# Fitting a nanobody to a Brassica LSM domain

How does a protein grip a strand whose backbone wants hydrogen bonds, whose side chains are largely aromatic or greasy, and whose surroundings carry both positive and negative charge? That is the problem posed by our site on an LSM domain-containing protein from Brassica.

The target: MSTGEKFELGVALKGKRMCVTTNKGSSYQGILEQITDCACHGASLLLRDGTMQYFLAFSDIKEMKEEVELEETLLDVDTEIDQ

The starting nanobody: QVQLQESGGGLVQAGGSLRLSCTVSGRISSDDVLGWFRQAAGKGREFVAAMTWSGRLIYHTDSVKGRFTISKDSAKNTMYLQMNSLKPEDTAVYYCAHSRDSVIAMGPESYDNWGQGTQVTVSS

The two are predicted to dock like this:
């Protein structure tokens, strides 16, 4: 993703959960709390996942997207479903 | 295997300054993260600041921003924490920590290697 695409998505998703995959292949998830741009190290983002926070450079990000919560499905394994 | 050794702690008056050092033995990649945590008596380890070894990312927790500065000297394989305008609330054992990730994580569980710690005591 280009830097401009990352900024546009970051603005749209501030305050929402994101999933970020780095160029090294690691994945991080959390609420997007902040996007910063600084001449010294360029654009970065801050994610919070509960009590954990992660600070990532855009240059290390391969892909970022909204994390769609996979709810529910309550699994459907309760007794009514199995009849 | 990476080993870390802190130094530079001590007793200082409020408003004073100290510089902590963390000397690294072993191989560090430019993408690795080195950071400082602190632990006050009876509390858990709290994130203070971290940087990638390349210097590309630097982050300071809000309570120390503007007073503490993390830096490094690559030739000496040493990371520093310059602590200015010290307050009694900064009293803690300070630890340096290392992770092979390129992402600055602010929880201690994300770091693989730790030093032994150096005591900083700030008196009023």
């Amino acid at each position: 993703m280009s830097t401009g695409e990352k900024f546009e998505l970051g603005v749209a998703l501030k305050g929402k959960r994101m999933c970020v995959t780095t160029n090294k292949g690691s994945s991080y998830q959390g609420i997007l709390e902040q996007i910063t741009d600084c001449a010294c190290h360029g654009a970065s983002l801050l994610l919070r996942d509960g009590t954990m926070q992660y600070f990532l450079a855009f240059s290390d990000i391969k892909e970022m997207k909204e994390e769609v919560e996979l709810e529910e499905t309550l699994l459907d394994v309760d007794t009514e479903i199995d009849q | 295997q990476v080993q870390l050794q802190e130094s530079g702690g001590g007793l200082v008056q409020a408003g004073g300054s100290l510089r902590l050092s963390c000397t690294v033995s072993g191989r560090i990649s430019s993408d690795d993260v080195l950071g400082w945590f602190r632990q006050a008596a009876g509390k858990g380890r709290e994130f203070v600041a971290a940087m990638t070894w390349s210097g590309r990312l630097i982050y300071h927790t809000d309570s120390v921003k503007g007073r503490f500065t993390i830096s490094k000297d690559s030739a000496k394989n040493t990371m520093y924490l310059q602590m200015n305008s010290l307050k009694p609330e900064d009293t803690a054992v300070y630890y340096c920590a290392h992770s092979r990730d390129s992402v600055i994580a602010m929880g201690p569980e994300s770091y693989d290697n730790w030093g032994q710690g150096t005591q900083v005591t700030v008196s009023s």

All structures and effects here are computed, from predicted models evaluated at the interface, and none is measured. Numbering is sequential along each chain. Every change is made in the binder and compared with the parent, the best design so far.

## 1. Positions 56, 57 and 105

We change arginine 56 to lysine, leucine 57 to tyrosine and alanine 105 to lysine. In CDR2, Arg56 forms a salt bridge with target Asp60, and Leu57 rests on target Phe55, Leu56 and Ala57. In CDR3, Ala105 meets target Tyr54. The calculation strongly disfavors this variant and finds no reliable pose, so we cannot assign blame.

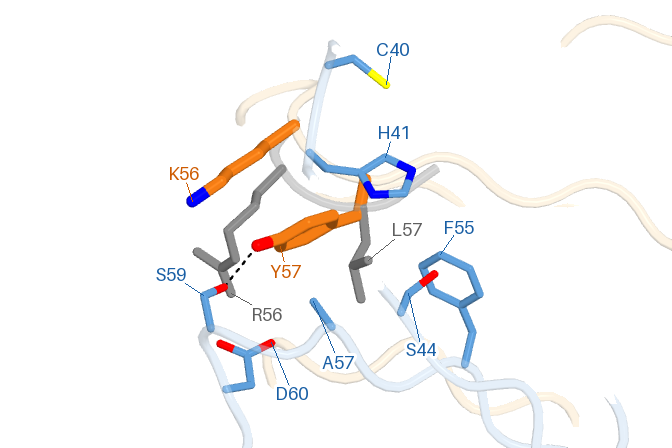
Leucine 57 to tyrosine and arginine 56 to lysine near target Phe55 and Asp60, with old side chains gray, new ones orange and target residues blue. Only one of the repeated predictions is pictured each time, with dashes for its possible hydrogen bonds; the text follows the consensus of the predictions, so the two can differ.

## 2. Positions 101 and 106

In CDR3, we change aspartate 101 to threonine and methionine 106 to leucine. Asp101 hydrogen-bonds to target Tyr28; Met106 touches target Leu46 and Gln53, bonding backbone to backbone with the latter. Predicted affinity falls. Leu106 keeps those contacts, while Thr101 holds none, so the lost hydrogen bond may contribute.

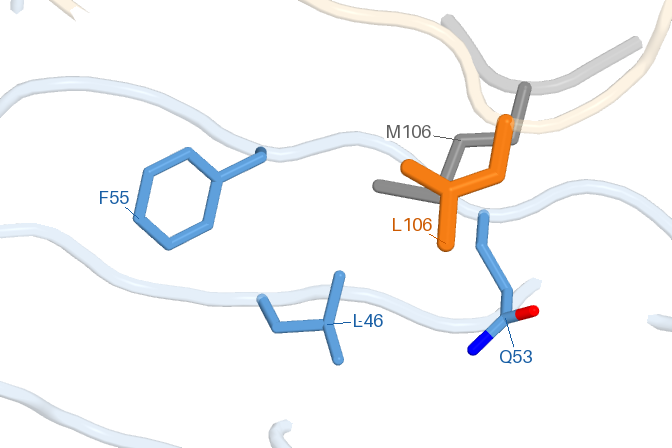
Methionine 106 to leucine beside target Leu46, Gln53 and Phe55.

## 3. Positions 56, 57 and 59

Next come arginine 56 to histidine, leucine 57 to tyrosine and tyrosine 59 to arginine. This replaces the partner of target Asp60 and both CDR2 residues lying against target Phe55. By the model, binding is far less likely, and the placement is uncertain. Disturbing so much of CDR2 may remove its foothold.

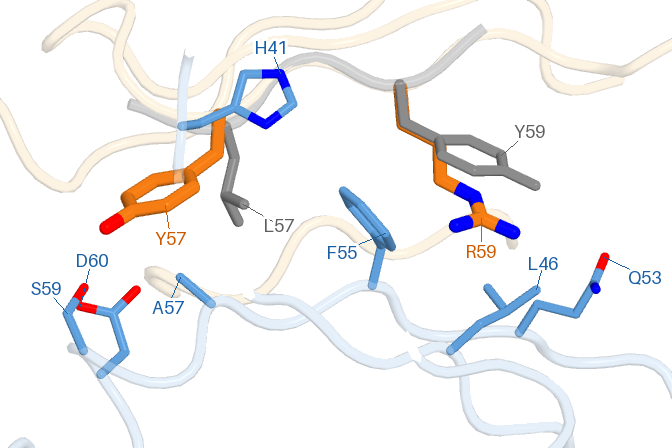
Leucine 57 to tyrosine and tyrosine 59 to arginine, overlaid on the parent's pose near target Phe55.

## 4. Positions 57 and 102

We pair leucine 57 to tyrosine, over target Phe55, with serine 102 to tyrosine in CDR3, where the serine grazes target Lys24 and Asp60. The pair is computed to be very unfavorable, with no dependable pose. Every variant carrying Tyr57 fares this way, suggesting that the ring is too bulky, though it never appears alone.

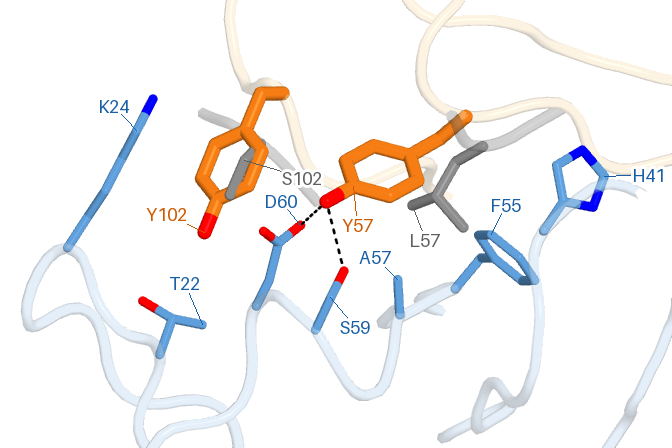
Leucine 57 to tyrosine and serine 102 to tyrosine near target Lys24, Phe55 and Asp60.

## 5. Positions 58, 101 and 104

Here we make isoleucine 58 to tyrosine, aspartate 101 to valine and isoleucine 104 to phenylalanine. Ile58 brushes target His41 and Phe55, Asp101 bonds to target Tyr28, and Ile104 lies against target Phe55, their backbones hydrogen-bonded. Predicted affinity falls sharply. No convincing complex emerges; valine cannot supply aspartate's hydrogen bond, and either ring might crowd the interface.

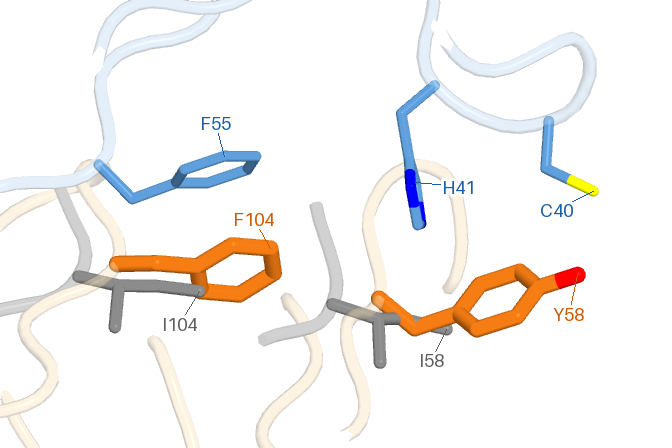
Isoleucine 104 to phenylalanine and isoleucine 58 to tyrosine near target His41 and Phe55.

## 6. Positions 106 and 109

Now take methionine 106 to histidine and glutamate 109 to valine. These CDR3 residues cover target Leu46 and Gln53, and target Met52, respectively. The calculation heavily disfavors the variant and cannot place it securely. Perhaps both sites need a long, flexible side chain.

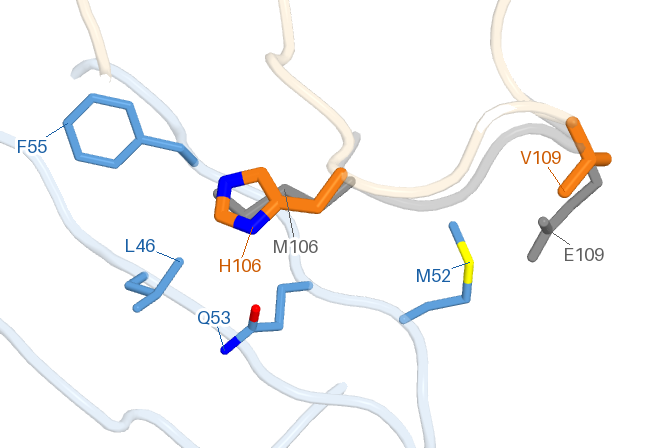
Methionine 106 to histidine and glutamate 109 to valine near target Leu46, Met52 and Gln53.

## 7. Positions 56 and 107

We change arginine 56 to threonine, at the bridge to target Asp60, and glycine 107 to aspartate, where CDR3 skims target Met52. The result is computed to be unfavorable. Thr56 only brushes target His41, although binder Ser102 now hydrogen-bonds to target Asp60. Asp107 settles against target Met52 while binder Glu109 loses it, possibly a poor exchange.

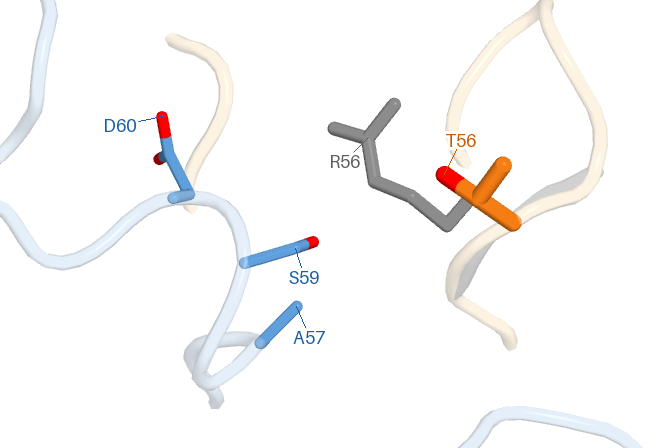
Arginine 56 to threonine near target Ala57, Ser59 and Asp60.

## 8. Positions 104 and 110

Consider isoleucine 104 to leucine, against target Phe55, with serine 110 to aspartate, at the fringe of target Met52. By the model, this variant is much less likely to bind, and its pose is unresolved. Isoleucine's branching near the backbone suits an extended strand and may matter here, but the added charge could also be responsible.

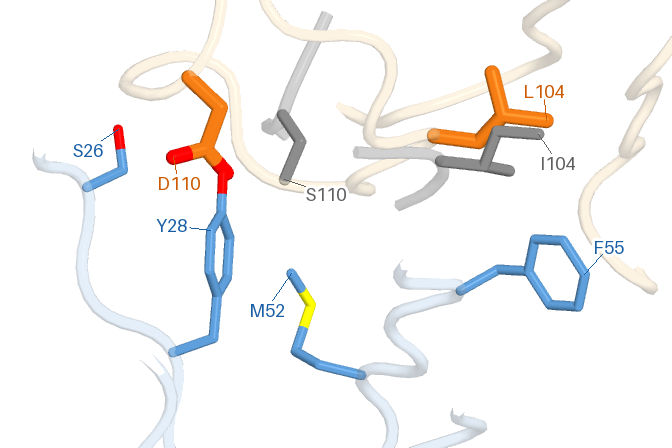
Isoleucine 104 to leucine and serine 110 to aspartate near target Phe55 and Met52.

## 9. Positions 29 and 99

We change serine 29 to aspartate in CDR1 and serine 99 to arginine in CDR3. Neither serine has a lasting target contact. Predicted affinity rises, and this becomes the parent. Arg99 hydrogen-bonds to target Tyr28, binder Asp101 gains a bond to target Ser26, and Asp29 makes no stable contact. The richer polar network is a plausible explanation.

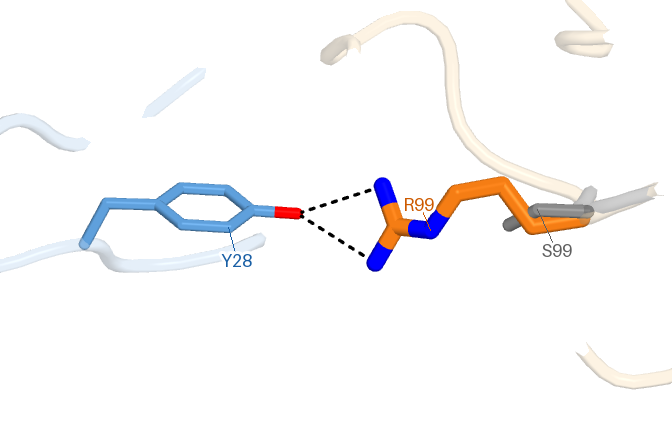
Serine 99 to arginine beside target Tyr28.

## 10. Positions 33, 100 and 108

Next are valine 33 to isoleucine in CDR1, with arginine 100 to glutamate and proline 108 to alanine in CDR3. None consistently touches the target in this parent. The calculation favors the trio, and we carry it forward. Only Glu100 reaches the target, just grazing Lys24. Charge complementarity may help, but the contacts explain little.

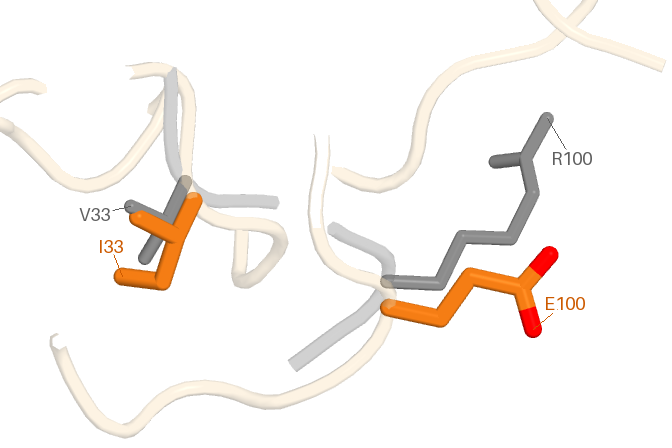
Arginine 100 to glutamate and valine 33 to isoleucine, with no target residue close enough to draw.

## 11. Positions 101 and 103

We try aspartate 101 to glutamate and valine 103 to asparagine. Asp101 bonds to target Ser26 and Tyr28 and leans on that ring; Val103 nestles among target Tyr28, Tyr54 and Leu56. Predicted affinity drops. Glu101 keeps the bonds but not the packing, and Asn103 bonds to target Tyr28 but loses Tyr54. Nonpolar fit probably matters more here than an extra hydrogen bond.

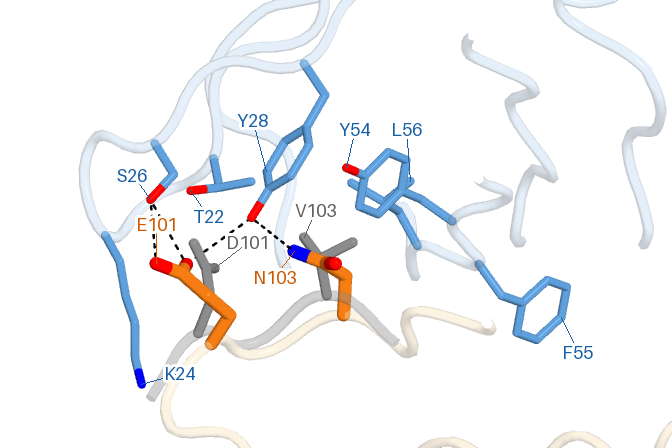
Valine 103 to asparagine and aspartate 101 to glutamate near target Ser26, Tyr28 and Tyr54.

## 12. Position 56

Here is arginine 56 to lysine alone, at the salt bridge with target Asp60. Predicted affinity is essentially unchanged, and the parent stays. Lys56 loses the bridge and merely skims target His41. The bridge therefore seems dispensable, at least with positive charge retained, which points to the other changes in variant 1.

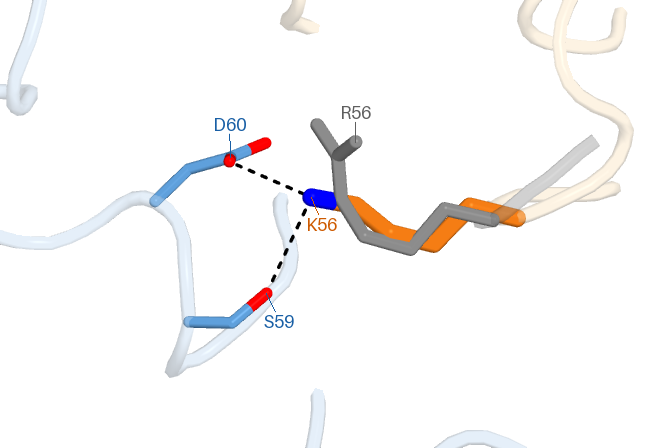
Arginine 56 to lysine near target Ser59 and Asp60.

## 13. Positions 56, 104 and 105

We combine arginine 56 to methionine, isoleucine 104 to tryptophan and alanine 105 to tyrosine. The old residues meet target Asp60, Phe55 and Tyr54, respectively. The combination is computed to be highly unfavorable, with no trustworthy pose. Large neighboring rings may keep the backbones from pairing.

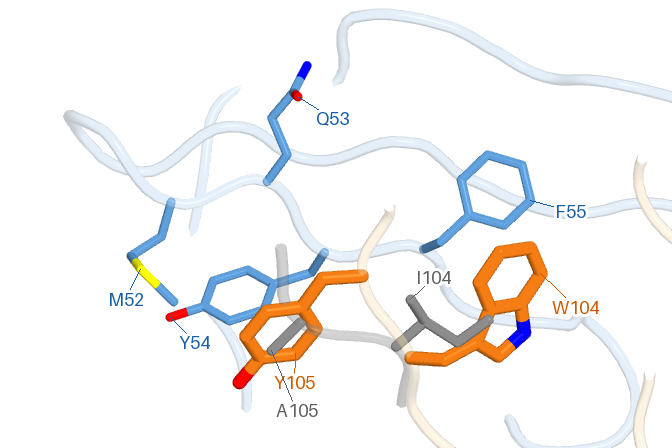
Alanine 105 to tyrosine and isoleucine 104 to tryptophan near target Tyr54 and Phe55.

## 14. Positions 30 and 106

Serine 30 to aspartate, at a CDR1 position without stable contact, accompanies methionine 106 to leucine, against target Gln53. The model makes binding less likely. Asp30 stays unengaged, Leu106 preserves methionine's contacts, and binder Asp31 gains a salt bridge to target Lys24. These contacts do not explain the decline, although leucine also features in variant 2.

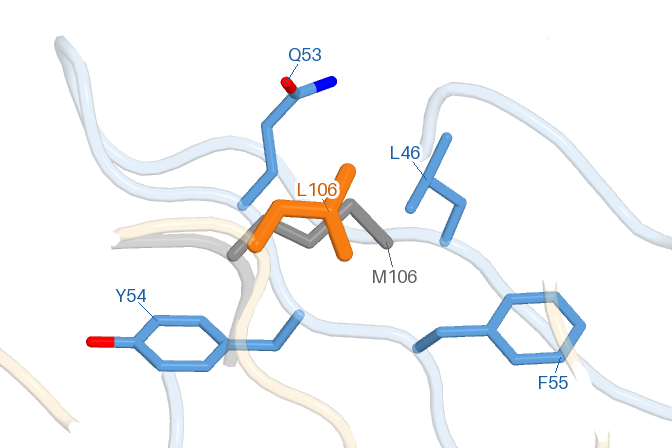
Methionine 106 to leucine beside target Leu46 and Gln53.

## 15. Positions 31, 59 and 105

We make aspartate 31 to glutamate in CDR1, tyrosine 59 to serine and alanine 105 to glycine. The originals touch target Lys24, Phe55 and Tyr54, respectively. Predicted affinity plunges, and no clear pose remains. Serine and glycine remove nonpolar surface, and glycine may also loosen the loop.

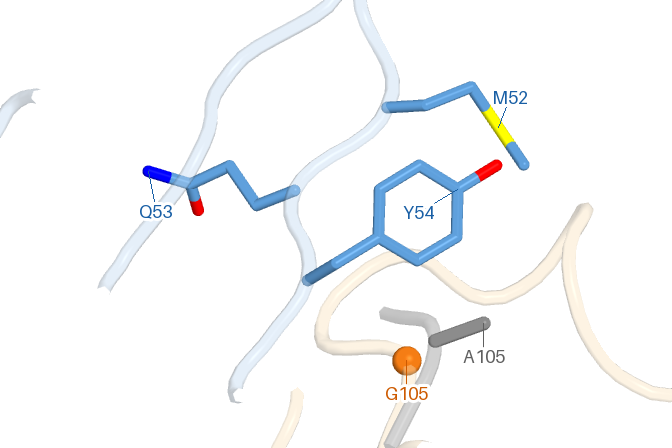
Alanine 105 to glycine near target Met52, Gln53 and Tyr54.

## 16. Position 58

Now we change isoleucine 58 to proline, where CDR2 lightly touches target His41 and Phe55. This is favored by the calculation and becomes the parent. Pro58 fits against target Cys40 and His41. The single change earns the credit, probably through closer packing and perhaps a stiffer loop.

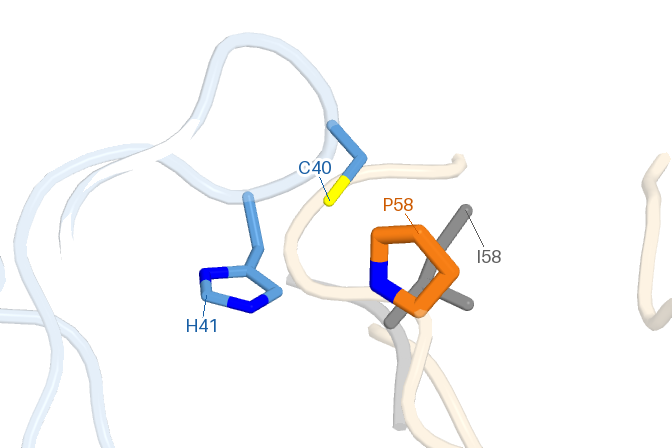
Isoleucine 58 to proline beside target Cys40 and His41.

## 17. Positions 56, 106 and 109

We take arginine 56 to serine, methionine 106 to phenylalanine and glutamate 109 to glutamine, replacing partners of target Asp60, Gln53 and Met52. Predicted affinity falls steeply. Phe106 keeps the backbone bond and adds target Leu46 and Phe55, but Ser56 disengages and Gln109 scarcely reaches target Met52. Even with binder Ser102 bonding to target Asp60, the gains apparently fail to offset the losses.

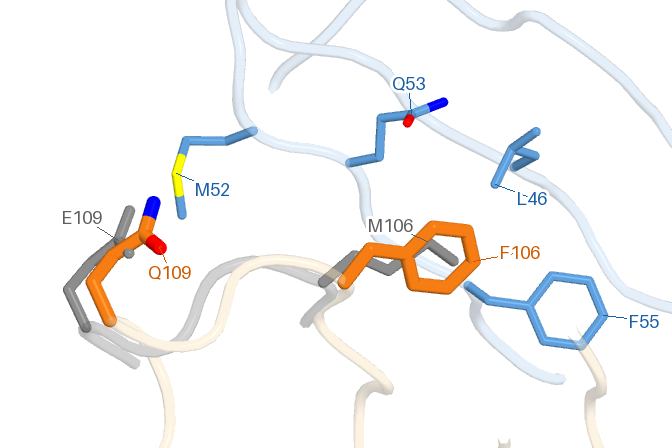
Methionine 106 to phenylalanine and glutamate 109 to glutamine near target Leu46, Met52 and Phe55.

## 18. Positions 107 and 110

Glycine 107 to leucine and serine 110 to threonine alter residues that both graze target Met52. The calculation disfavors them. Thr110 remains peripheral, while Leu107 presses against target Met52 and binder Glu109 loses that contact. As in variant 7, a side chain at 107 seems to displace Glu109.

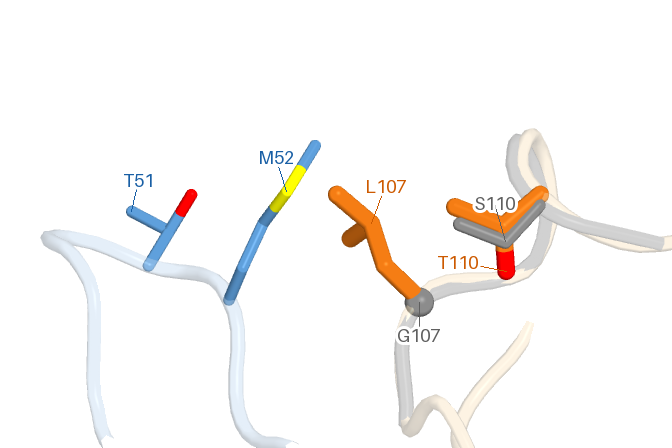
Glycine 107 to leucine and serine 110 to threonine near target Thr51 and Met52.

## 19. Position 59

We change tyrosine 59 to tryptophan, against target Phe55. Predicted affinity holds about level, and we keep the parent. Trp59 makes the same contact, suggesting that either aromatic ring serves.

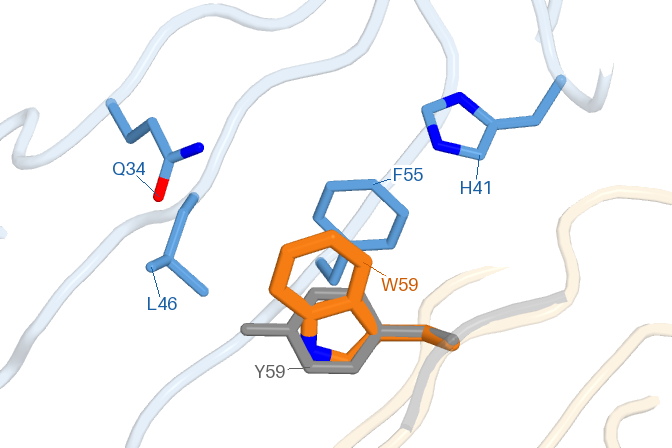
Tyrosine 59 to tryptophan near target His41, Leu46 and Phe55.

## What this target wants

The best design overall is variant 16: QVQLQESGGGLVQAGGSLRLSCTVSGRIDSDDILGWFRQAAGKGREFVAAMTWSGRLPYHTDSVKGRFTISKDSAKNTMYLQMNSLKPEDTAVYYCAHREDSVIAMGAESYDNWGQGTQVTVSS

It carries Asp29, Ile33, Pro58, Arg99, Glu100 and Ala108. The calculation greatly favors it over the start and predicts its interface with confidence.

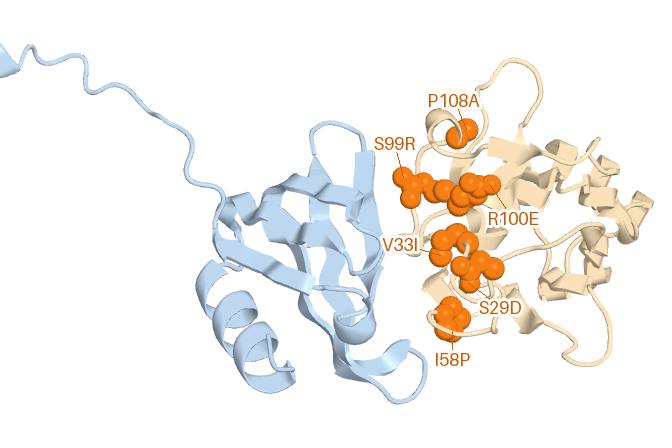
The final complex, with the target pale blue, the binder pale orange and changed side chains as orange spheres.

The predictions favor a CDR3 whose Ile104 and Met106 pair with the backbone of target Phe55 and Gln53. Alongside, they favor nonpolar Val103, small Ala105, and Gly107 leaving target Met52 to Glu109. In CDR2, they favor Leu57 and an aromatic residue at 59 against target Phe55, with Pro58 against target Cys40 and His41; arginine or lysine serves at 56.

At the polar rim, the favored design offers Arg99 and Asp101 to target Tyr28, with Asp101 also bonding to target Ser26. Its Asp29 and Asp32 form modelled salt bridges with target Lys24.

The predictions argue against bulky rings at 57, 104 and 105, against replacing Met106, and against filling position 107. Those warnings come from combined changes, so each remains an inference.